# Side-chain swaps in a minibinder against an Elusimicrobiota protein

The target is the S-adenosyl-l-methionine hydroxide adenosyltransferase C-terminal domain-containing protein of an Elusimicrobiota bacterium, possibly just one domain of it.

Target sequence: MTLQNFSYEIKKLGNKKIVVGKYLFSDSFGNIITSLPEEVLNKNKIERYYLTICYKNKPMFKAKIKKCYADVKEKEFLAYVNSIGYIEVAINKANAYEFLKNKIDLTSSEFWLVYE

Starting binder: SNPPDGNITLDEEDEQLFIDYLNMKKKIIYGFFGLPPPPGAEEPPPPPTIEEAKEVRDKIEKRAKKSPPDLARLLNKMVDELDELIEEMEQ

Computed backbone of the complex, before any changes:
């Protein structure tokens, strides 16, 4: 029996606060659903955020938070609020889960939401 | 300190329903209604039938009735969104 917890924590990074979420699951497109709810975003300043995928305390990959994926180059990471109100990570025109599973352990990775 | 918001625990059945919901919404929006493919897709998914969408919607509703309040609220929100999409599919 597998249990998942929709939880996040707030950490301090220098003078900034970051919100740290976890991997929950992926969908059939390989998009990564994180535990970061939309409530942690200032919706008027979405472009001021980015998401860092961290493994063993190392920043591995970076995704900008987008309202629309049309502005993202093919094969670039992006993140956005999905239809259940959580931040979802994808790679434009590629399978993010398949890309990531061979490079990091998603279940022990963190997703750092950073406001610039 | 971290607010205790979203402290929802999912078993394997709940997780699969979330996956089924996300997949079905993408099939409806990008397959049935024909919008450009979502992130993570190279081509549009095959369109679902209305019956397939209702089956997913009904499974989620049934689970919500047996779920703790915080999870039930999230599952019922998913049902509401599917009902809106299904209504549009039927027009």
């Amino acid at each position: 029996m597998t249990l998942q917890n929709f939880s996040y924590e707030i950490k301090k990074l220098g003078n900034k606060k970051i919100v740290v979420g976890k991997y929950l699951f992926s969908d059939s497109f390989g998009n990564i659903i994180t535990s970061l709810p939309e409530e942690v975003l200032n919706k008027n300043k979405i472009e001021r955020y980015y998401l860092t995928i961290c493994y063993k305390n190392k920043p591995m990959f970076k995704a900008k938070i987008k309202k629309c994926y049309a502005d993202v180059k093919e094969k670039e990471f992006l993140a956005y609020v999905n239809s259940i109100g959580y931040i979802e990570v994808a790679i434009n025109k590629a399978n993010a889960y398949e890309f990531l599973k061979n490079k990091i352990d998603l279940t022990s990775s963190e997703f750092w939401l950073v406001y610039e | 300190s971290n607010p205790p918001d979203g402290n929802i625990t999912l078993d394997e059945e709940d997780e699969q329903l979330f996956i089924d919901y996300l997949n079905m919404k993408k099939k409806i929006i990008y397959g049935f209604f024909g919008l450009p493919p979502p992130p993570g897709a190279e081509e549009p998914p095959p369109p679902p039938t209305i019956e397939e969408a209702k089956e997913v919607r009904d499974k989620i509703e049934k689970r919500a009735k047996k779920s703790p309040p915080d999870l039930a609220r999230l599952l019922n929100k998913m049902v509401d969104e599917l009902d809106e999409l299904i209504e549009e599919m039927e027009q």

Every structure and every effect on binding described here comes from a computer prediction, not from a measurement.

## Round 1: Gly40 to Leu and Pro45 to Trp

Both swaps put large hydrophobic side chains into a binder loop. The starting design, our first working design, has no reliable placement on the target, so the old residues have no assignable partners. The variant is predicted to bind worse. Its placement is also uncertain, leaving no contacts to explain the loss.

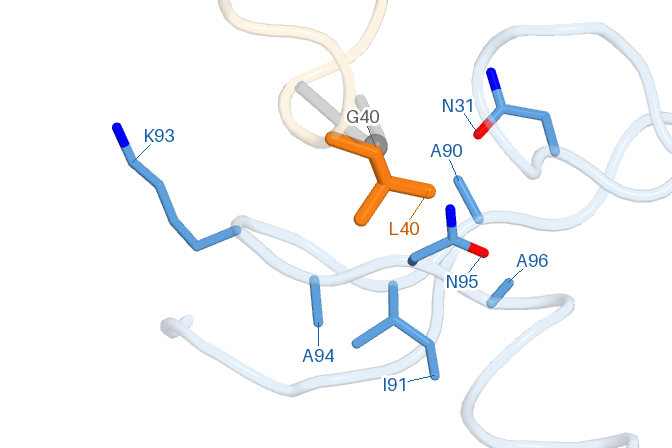
Gly40 to Leu near target Asn31, Ile91 and Lys93, with the old side chain in gray, the new in orange and target residues in blue. Here and below, any dashes link polar atoms that lie close in one sampled model; only those that persist from model to model count as bonds in the text.

## Round 2: Ile19 to Met

In the binder's first helix, a branched side chain with no established partner becomes a longer, flexible one. Predicted affinity is lower. The binder still finds no definite position, and the cause is unclear.

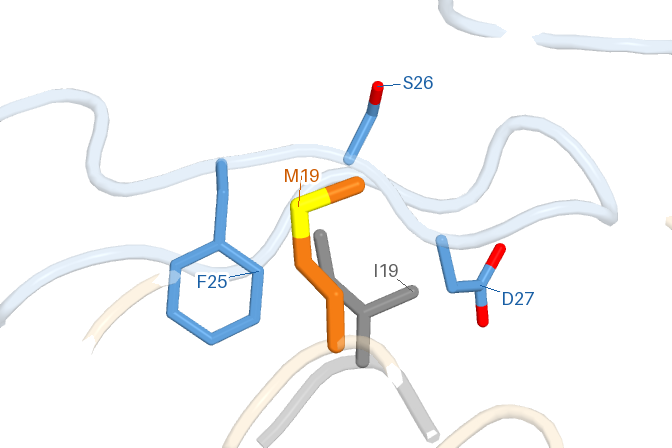
Ile19 to Met, with target Phe25, Ser26 and Asp27.

## Round 3: Ile8 to Pro and Glu42 to Ala

Neither loop residue has known contacts. Proline restricts the backbone and removes an amide hydrogen, while alanine removes a charge. The modelled interface deteriorates. With docking still unresolved, neither swap can be singled out.

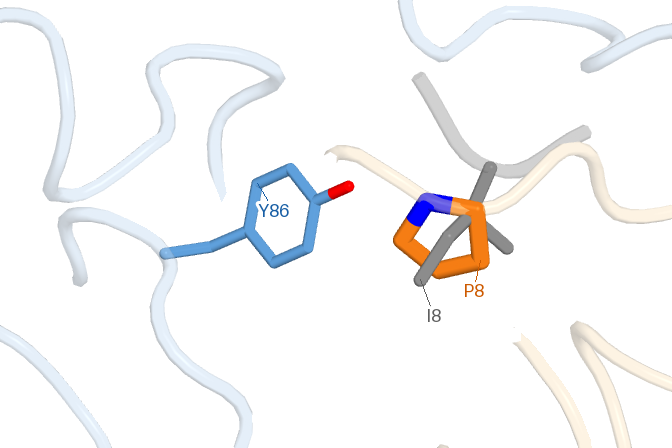
Ile8 to Pro beside target Tyr86, with the old binder overlaid on the new pose.

## Round 4: Leu10 to Gln and Pro45 to Phe

One loop position turns polar and another aromatic, again with no dependable contacts beforehand. The pair is predicted to be damaging. No convincing pose emerges to show why.

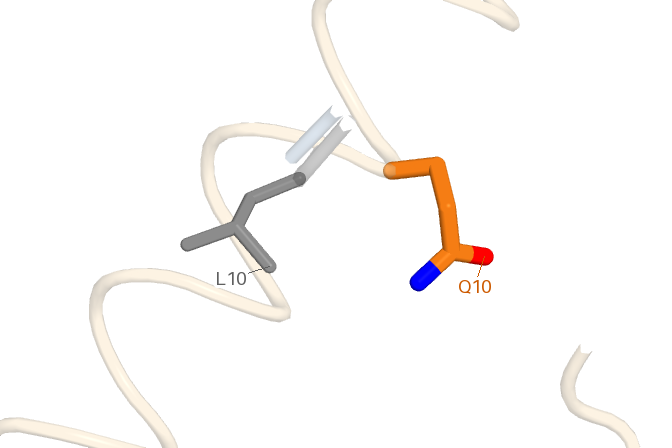
Leu10 to Gln, with the old binder superimposed on the new pose and no target residue close enough to draw.

## Round 5: Leu22 to Tyr and Pro36 to Met

The first helix gains an aromatic ring and a loop loses a rigid proline, both at sites with undetermined partners. This design is predicted to bind worse. It remains poorly placed, and either swap could be responsible.

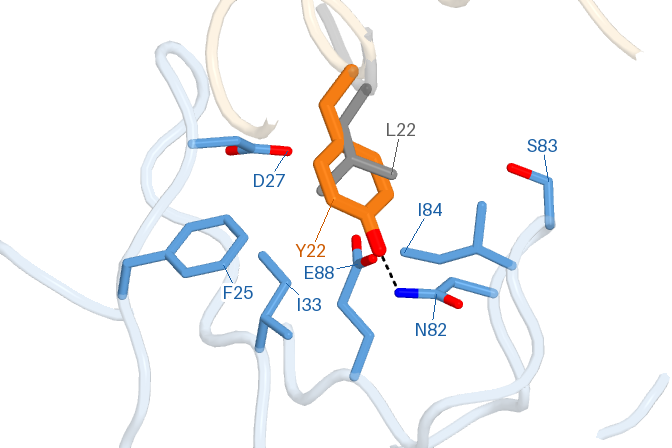
Leu22 to Tyr among target Phe25, Ile33, Asn82 and Ile84.

## Round 6: Leu22 to Trp and Glu42 to Asp

Position 22 receives the largest ring, and the acidic loop residue is shortened. What either old residue touches is unknown. Predicted affinity falls, and the complex is too uncertain to suggest a reason.

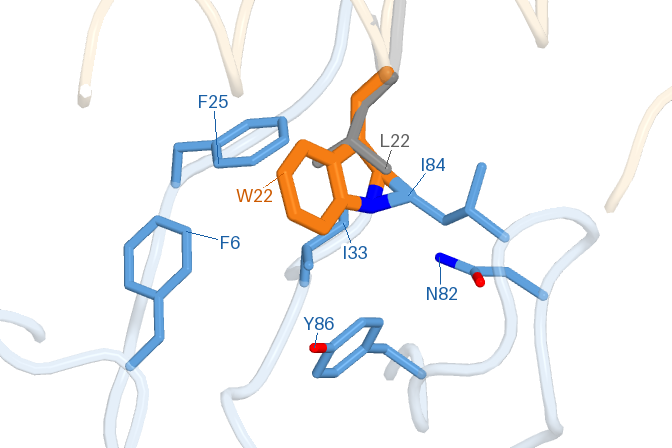
Leu22 to Trp near target Phe25, Ile33 and Ile84, with the old binder laid over the new pose.

## Round 7: Phe18 to Leu and Leu22 to Phe

These residues, still without assigned contacts, trade identities, moving a ring about one turn along the first helix. The modelled interface deteriorates. There is no trustworthy pose, and the effects of removing and adding a ring cannot be separated.

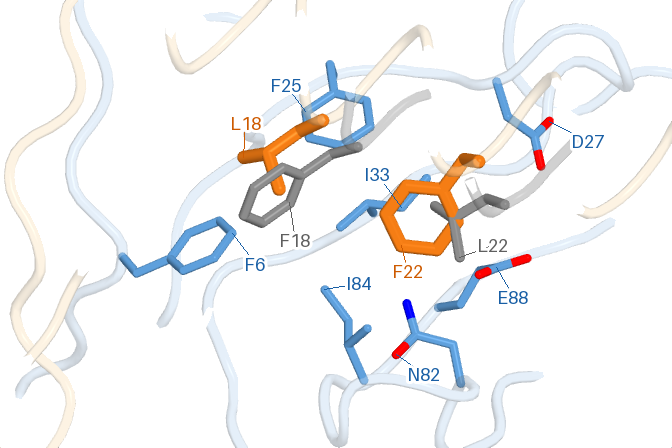
Phe18 to Leu and Leu22 to Phe, with target Phe6, Phe25, Ile33 and Ile84.

## Round 8: Leu74 to His

A leucine of the third helix, its partners undefined, becomes a polar ring. The swap is predicted to be tolerated, with no real gain, so it is not kept. Tolerance says little while the binder has no settled position.

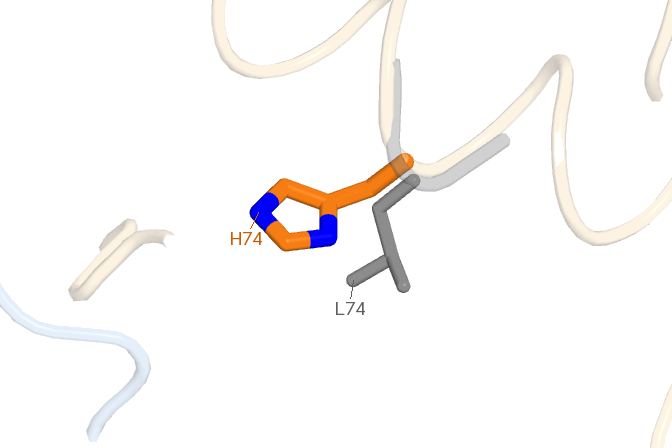
Leu74 to His, with the old binder overlaid on the new pose and no target residue within drawing range.

## Round 9: Leu22 to Ile

This swap keeps the size of Leu22, whose contacts remain unknown, but moves its branch toward the backbone. The variant is predicted to bind worse. Isoleucine generally suits helices less well, though the unresolved pose cannot confirm that explanation.

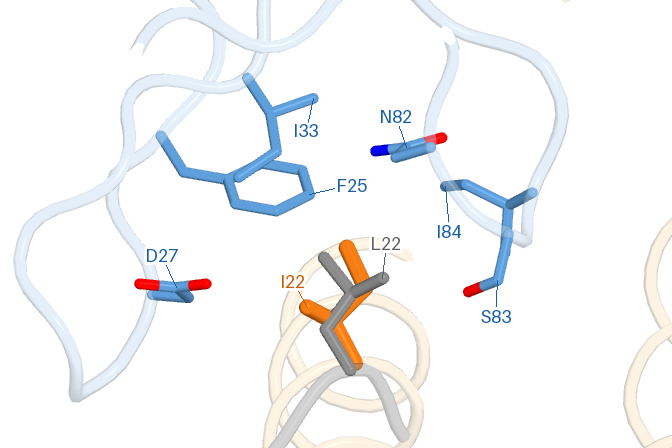
Leu22 to Ile near target Phe25, Ile33 and Ile84.

## Round 10: Pro39 to Ile

A loop proline with no assignable partner gives way to a hydrophobic residue that frees the backbone. Predicted affinity is lower. The placement stays ambiguous and offers no explanation.

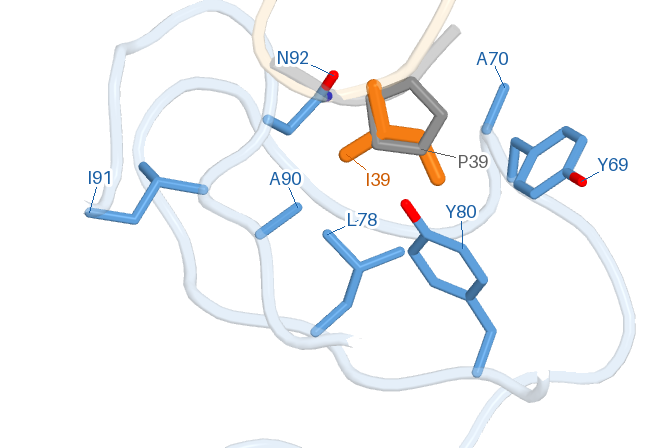
Pro39 to Ile, with target Tyr69, Leu78, Tyr80 and Ile91.

## Round 11: Lys25 to Glu

This swap reverses a charge on the first helix, where the lysine has no established contact. The modelled interface improves greatly, and the variant becomes the working design.

The binder now adopts a well-defined pose, with Glu25 hydrogen-bonded to Ser83 in a target loop. A carboxylate can accept a hydrogen bond from serine's hydroxyl, which a charged lysine cannot. That bond may help anchor the helix, although removing the positive charge could also contribute.

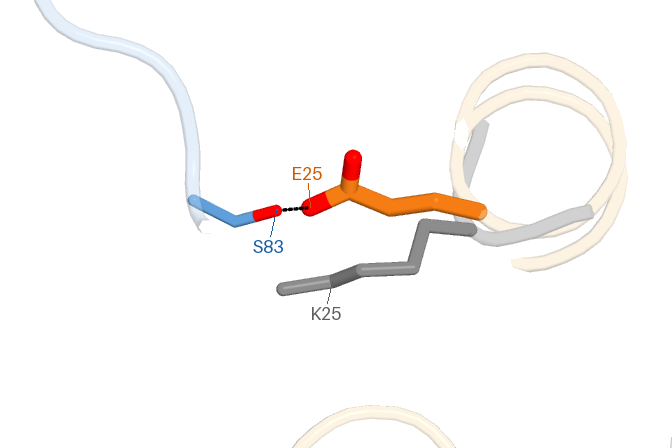
Lys25 to Glu beside target Ser83.

## Round 12: Lys26 to Met

The neighboring binder residue, Lys26, forms salt bridges with target Asp27 and Glu88 and rests against target Phe29. With methionine here, the design is predicted to bind far worse.

Met26 keeps the Phe29 contact but loses the salt bridges. It resembles lysine's hydrocarbon stem without the charged tip, so the likely lesson is that this acidic patch needs a positive partner.

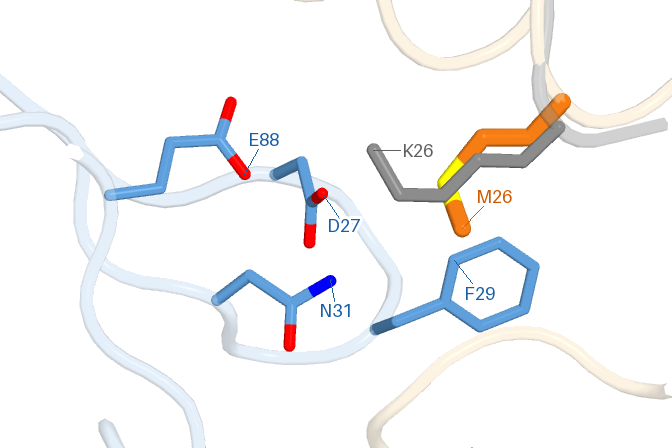
Lys26 to Met, with target Asp27, Phe29 and Glu88.

## Round 13: Ser1 to Asn and Leu22 to Phe

Binder Ser1 makes no lasting contact, while Leu22 lies against target Ile33. Together the swaps are predicted to be advantageous, and both enter the working design.

Asn1 stays free of the target. Phe22 retains Ile33 and also reaches target Phe25, Asn82 and Ile84, while binder Asp11 loses its packing against target Met1. Fuller coverage of a largely hydrophobic patch is the plausible source of the gain, though no variant isolates it. Rings at position 22 fared worse in rounds 5 to 7, but with different accompanying swaps and without Glu25, so the benefit may depend on context.

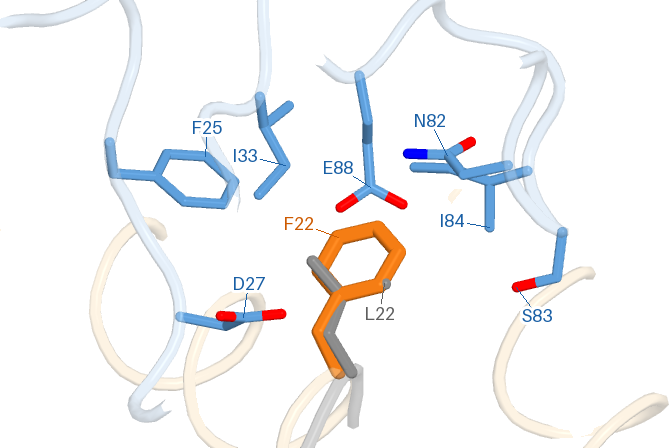
Leu22 to Phe among target Phe25, Ile33, Asn82 and Ile84.

## Round 14: Phe18 to Leu

Binder Phe18 nestles against target Phe6, Phe25 and Ile84. Swapping it alone lowers predicted affinity.

Leu18 still meets both phenylalanines but no longer reaches Ile84. Binder Leu74 picks up contact with Ile84, apparently without making up the loss. The larger ring probably spans this hydrophobic surface better.

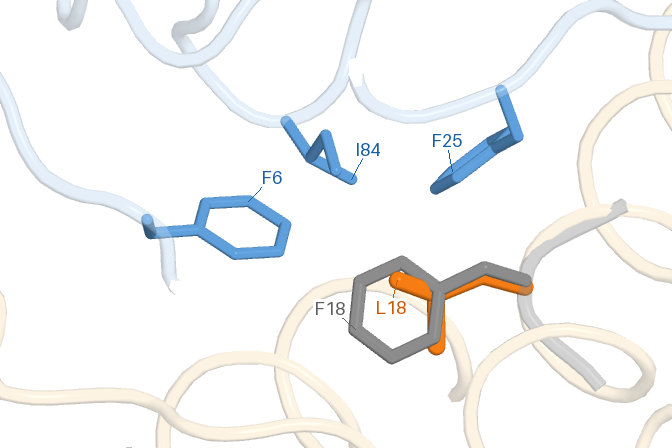
Phe18 to Leu, with target Phe6, Phe25 and Ile84.

## Round 15: Glu81 to Arg

Glu81, on the binder's third helix, has no persistent target contact. Reversing its charge leaves the modelled interface essentially unchanged, and the working design keeps glutamate.

Arg81 only grazes target Ser83, and binder Lys26 gains packing against target Asp27. Position 81 seems too peripheral for its charge to matter much.

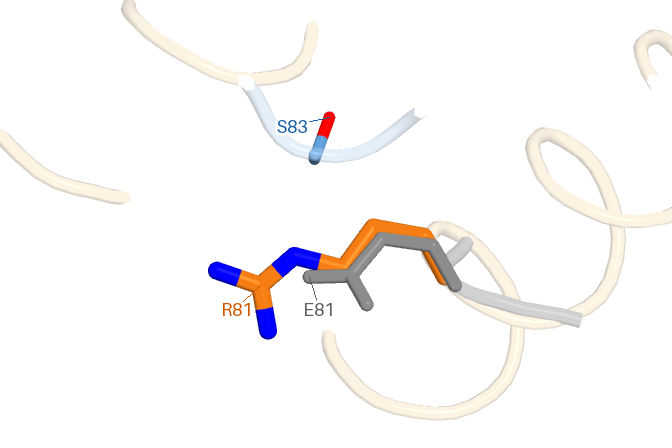
Glu81 to Arg near target Ser83.

## Round 16: Asp11 to Ser

In a binder loop, Asp11 brushes target Met1 and Leu3. Serine is predicted to be tolerated but brings no advantage, so it is not carried forward. Ser11 has no regular contact, suggesting that those glancing interactions contribute little.

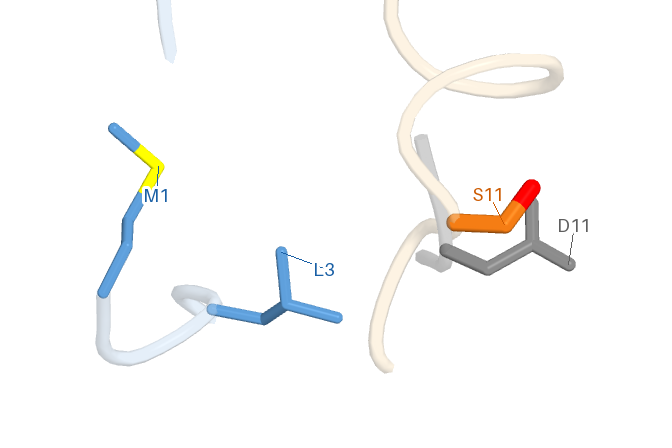
Asp11 to Ser, with target Met1 and Leu3.

## Round 17: Glu15 to Asp and Glu42 to Pro

Binder Glu15 lies along target Phe25 from the first helix, and loop residue Glu42 lightly touches target Lys93. The pair is predicted to be severely damaging.

Neither new residue holds a contact. Packing appears elsewhere, between binder Lys26, Tyr30 and Pro38 and target Asp27, Phe29 and Tyr69 respectively, but does not compensate. Aspartate may be too short to reach Phe25, and proline may distort the loop; their shares of the loss are unknown.

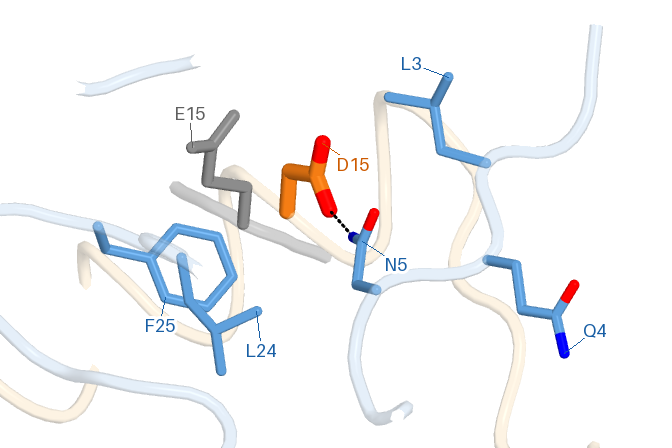
Glu15 to Asp near target Leu3, Gln4, Leu24 and Phe25.

## Round 18: Asn7 to Asp and Phe18 to Leu

Binder loop residue Asn7 has no stable partner, whereas Phe18 contacts target Phe6, Phe25 and Ile84. This variant is predicted to bind worse.

Asp7 skims target Asn5 and Phe6, and Leu18 again loses Ile84. Binder Pro4, Lys26 and Leu74 gain packing on target Tyr8, Asp27 and Ile84 respectively. Since Leu18 alone was unfavorable in round 14, it is the likelier cause.

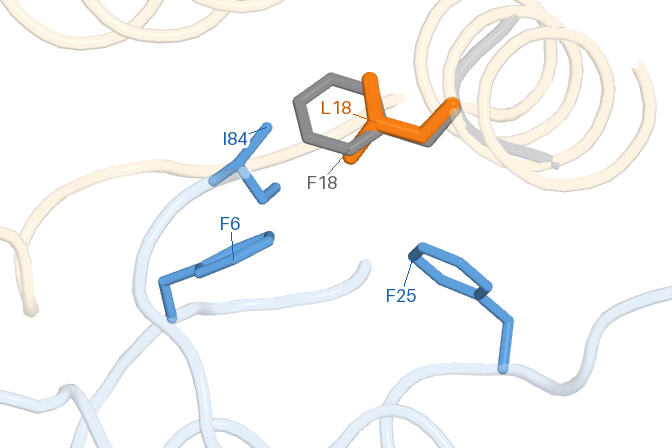
Phe18 to Leu beside target Phe6, Phe25 and Ile84.

## The best design

The best design comes from round 13 and carries Ser1 to Asn, Leu22 to Phe and Lys25 to Glu. It is predicted to bind far better than the start, with a confidently modelled interface.

Final binder: NNPPDGNITLDEEDEQLFIDYFNMEKKIIYGFFGLPPPPGAEEPPPPPTIEEAKEVRDKIEKRAKKSPPDLARLLNKMVDELDELIEEMEQ

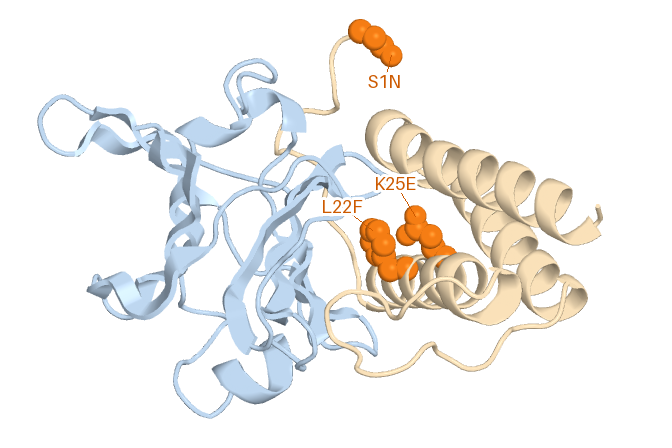
The whole final complex, with the target in pale blue, the binder in pale orange and side chains that differ from the start as orange spheres.

## What this target wants from a binder

The predictions favor a first helix that covers the hydrophobic surface formed by target Phe6, Phe25, Ile33 and Ile84. Binder position 18 prefers phenylalanine to leucine, and phenylalanine appears to suit position 22 once Glu25 is present. Binder Glu15 and Ile19 add packing on target Phe25, while Leu74, Lys77 and Met78 extend the coverage from the third helix.

The favored polar groups are precisely placed: glutamate at binder position 25 for target Ser83, and lysine at 26 for target Asp27 and Glu88. Binder Tyr21 and Asn23 also hydrogen-bond to target Ser83 and Ser28 respectively.

Loops complete the modelled interface. Binder Ile8, Leu10 and Gly40 make backbone hydrogen bonds with target Phe6, Gln4 and Ile91 respectively. Binder Pro39 sits on target Leu78 and Tyr80, and binder Pro38, Ala41 and Pro45 gather around target Phe29.

The predictions argue against lysine at binder position 25, losing the charge at 26, shrinking Phe18 to leucine, and combining Asp15 with Pro42. The peripheral swaps at 11 and 81 offer little either way.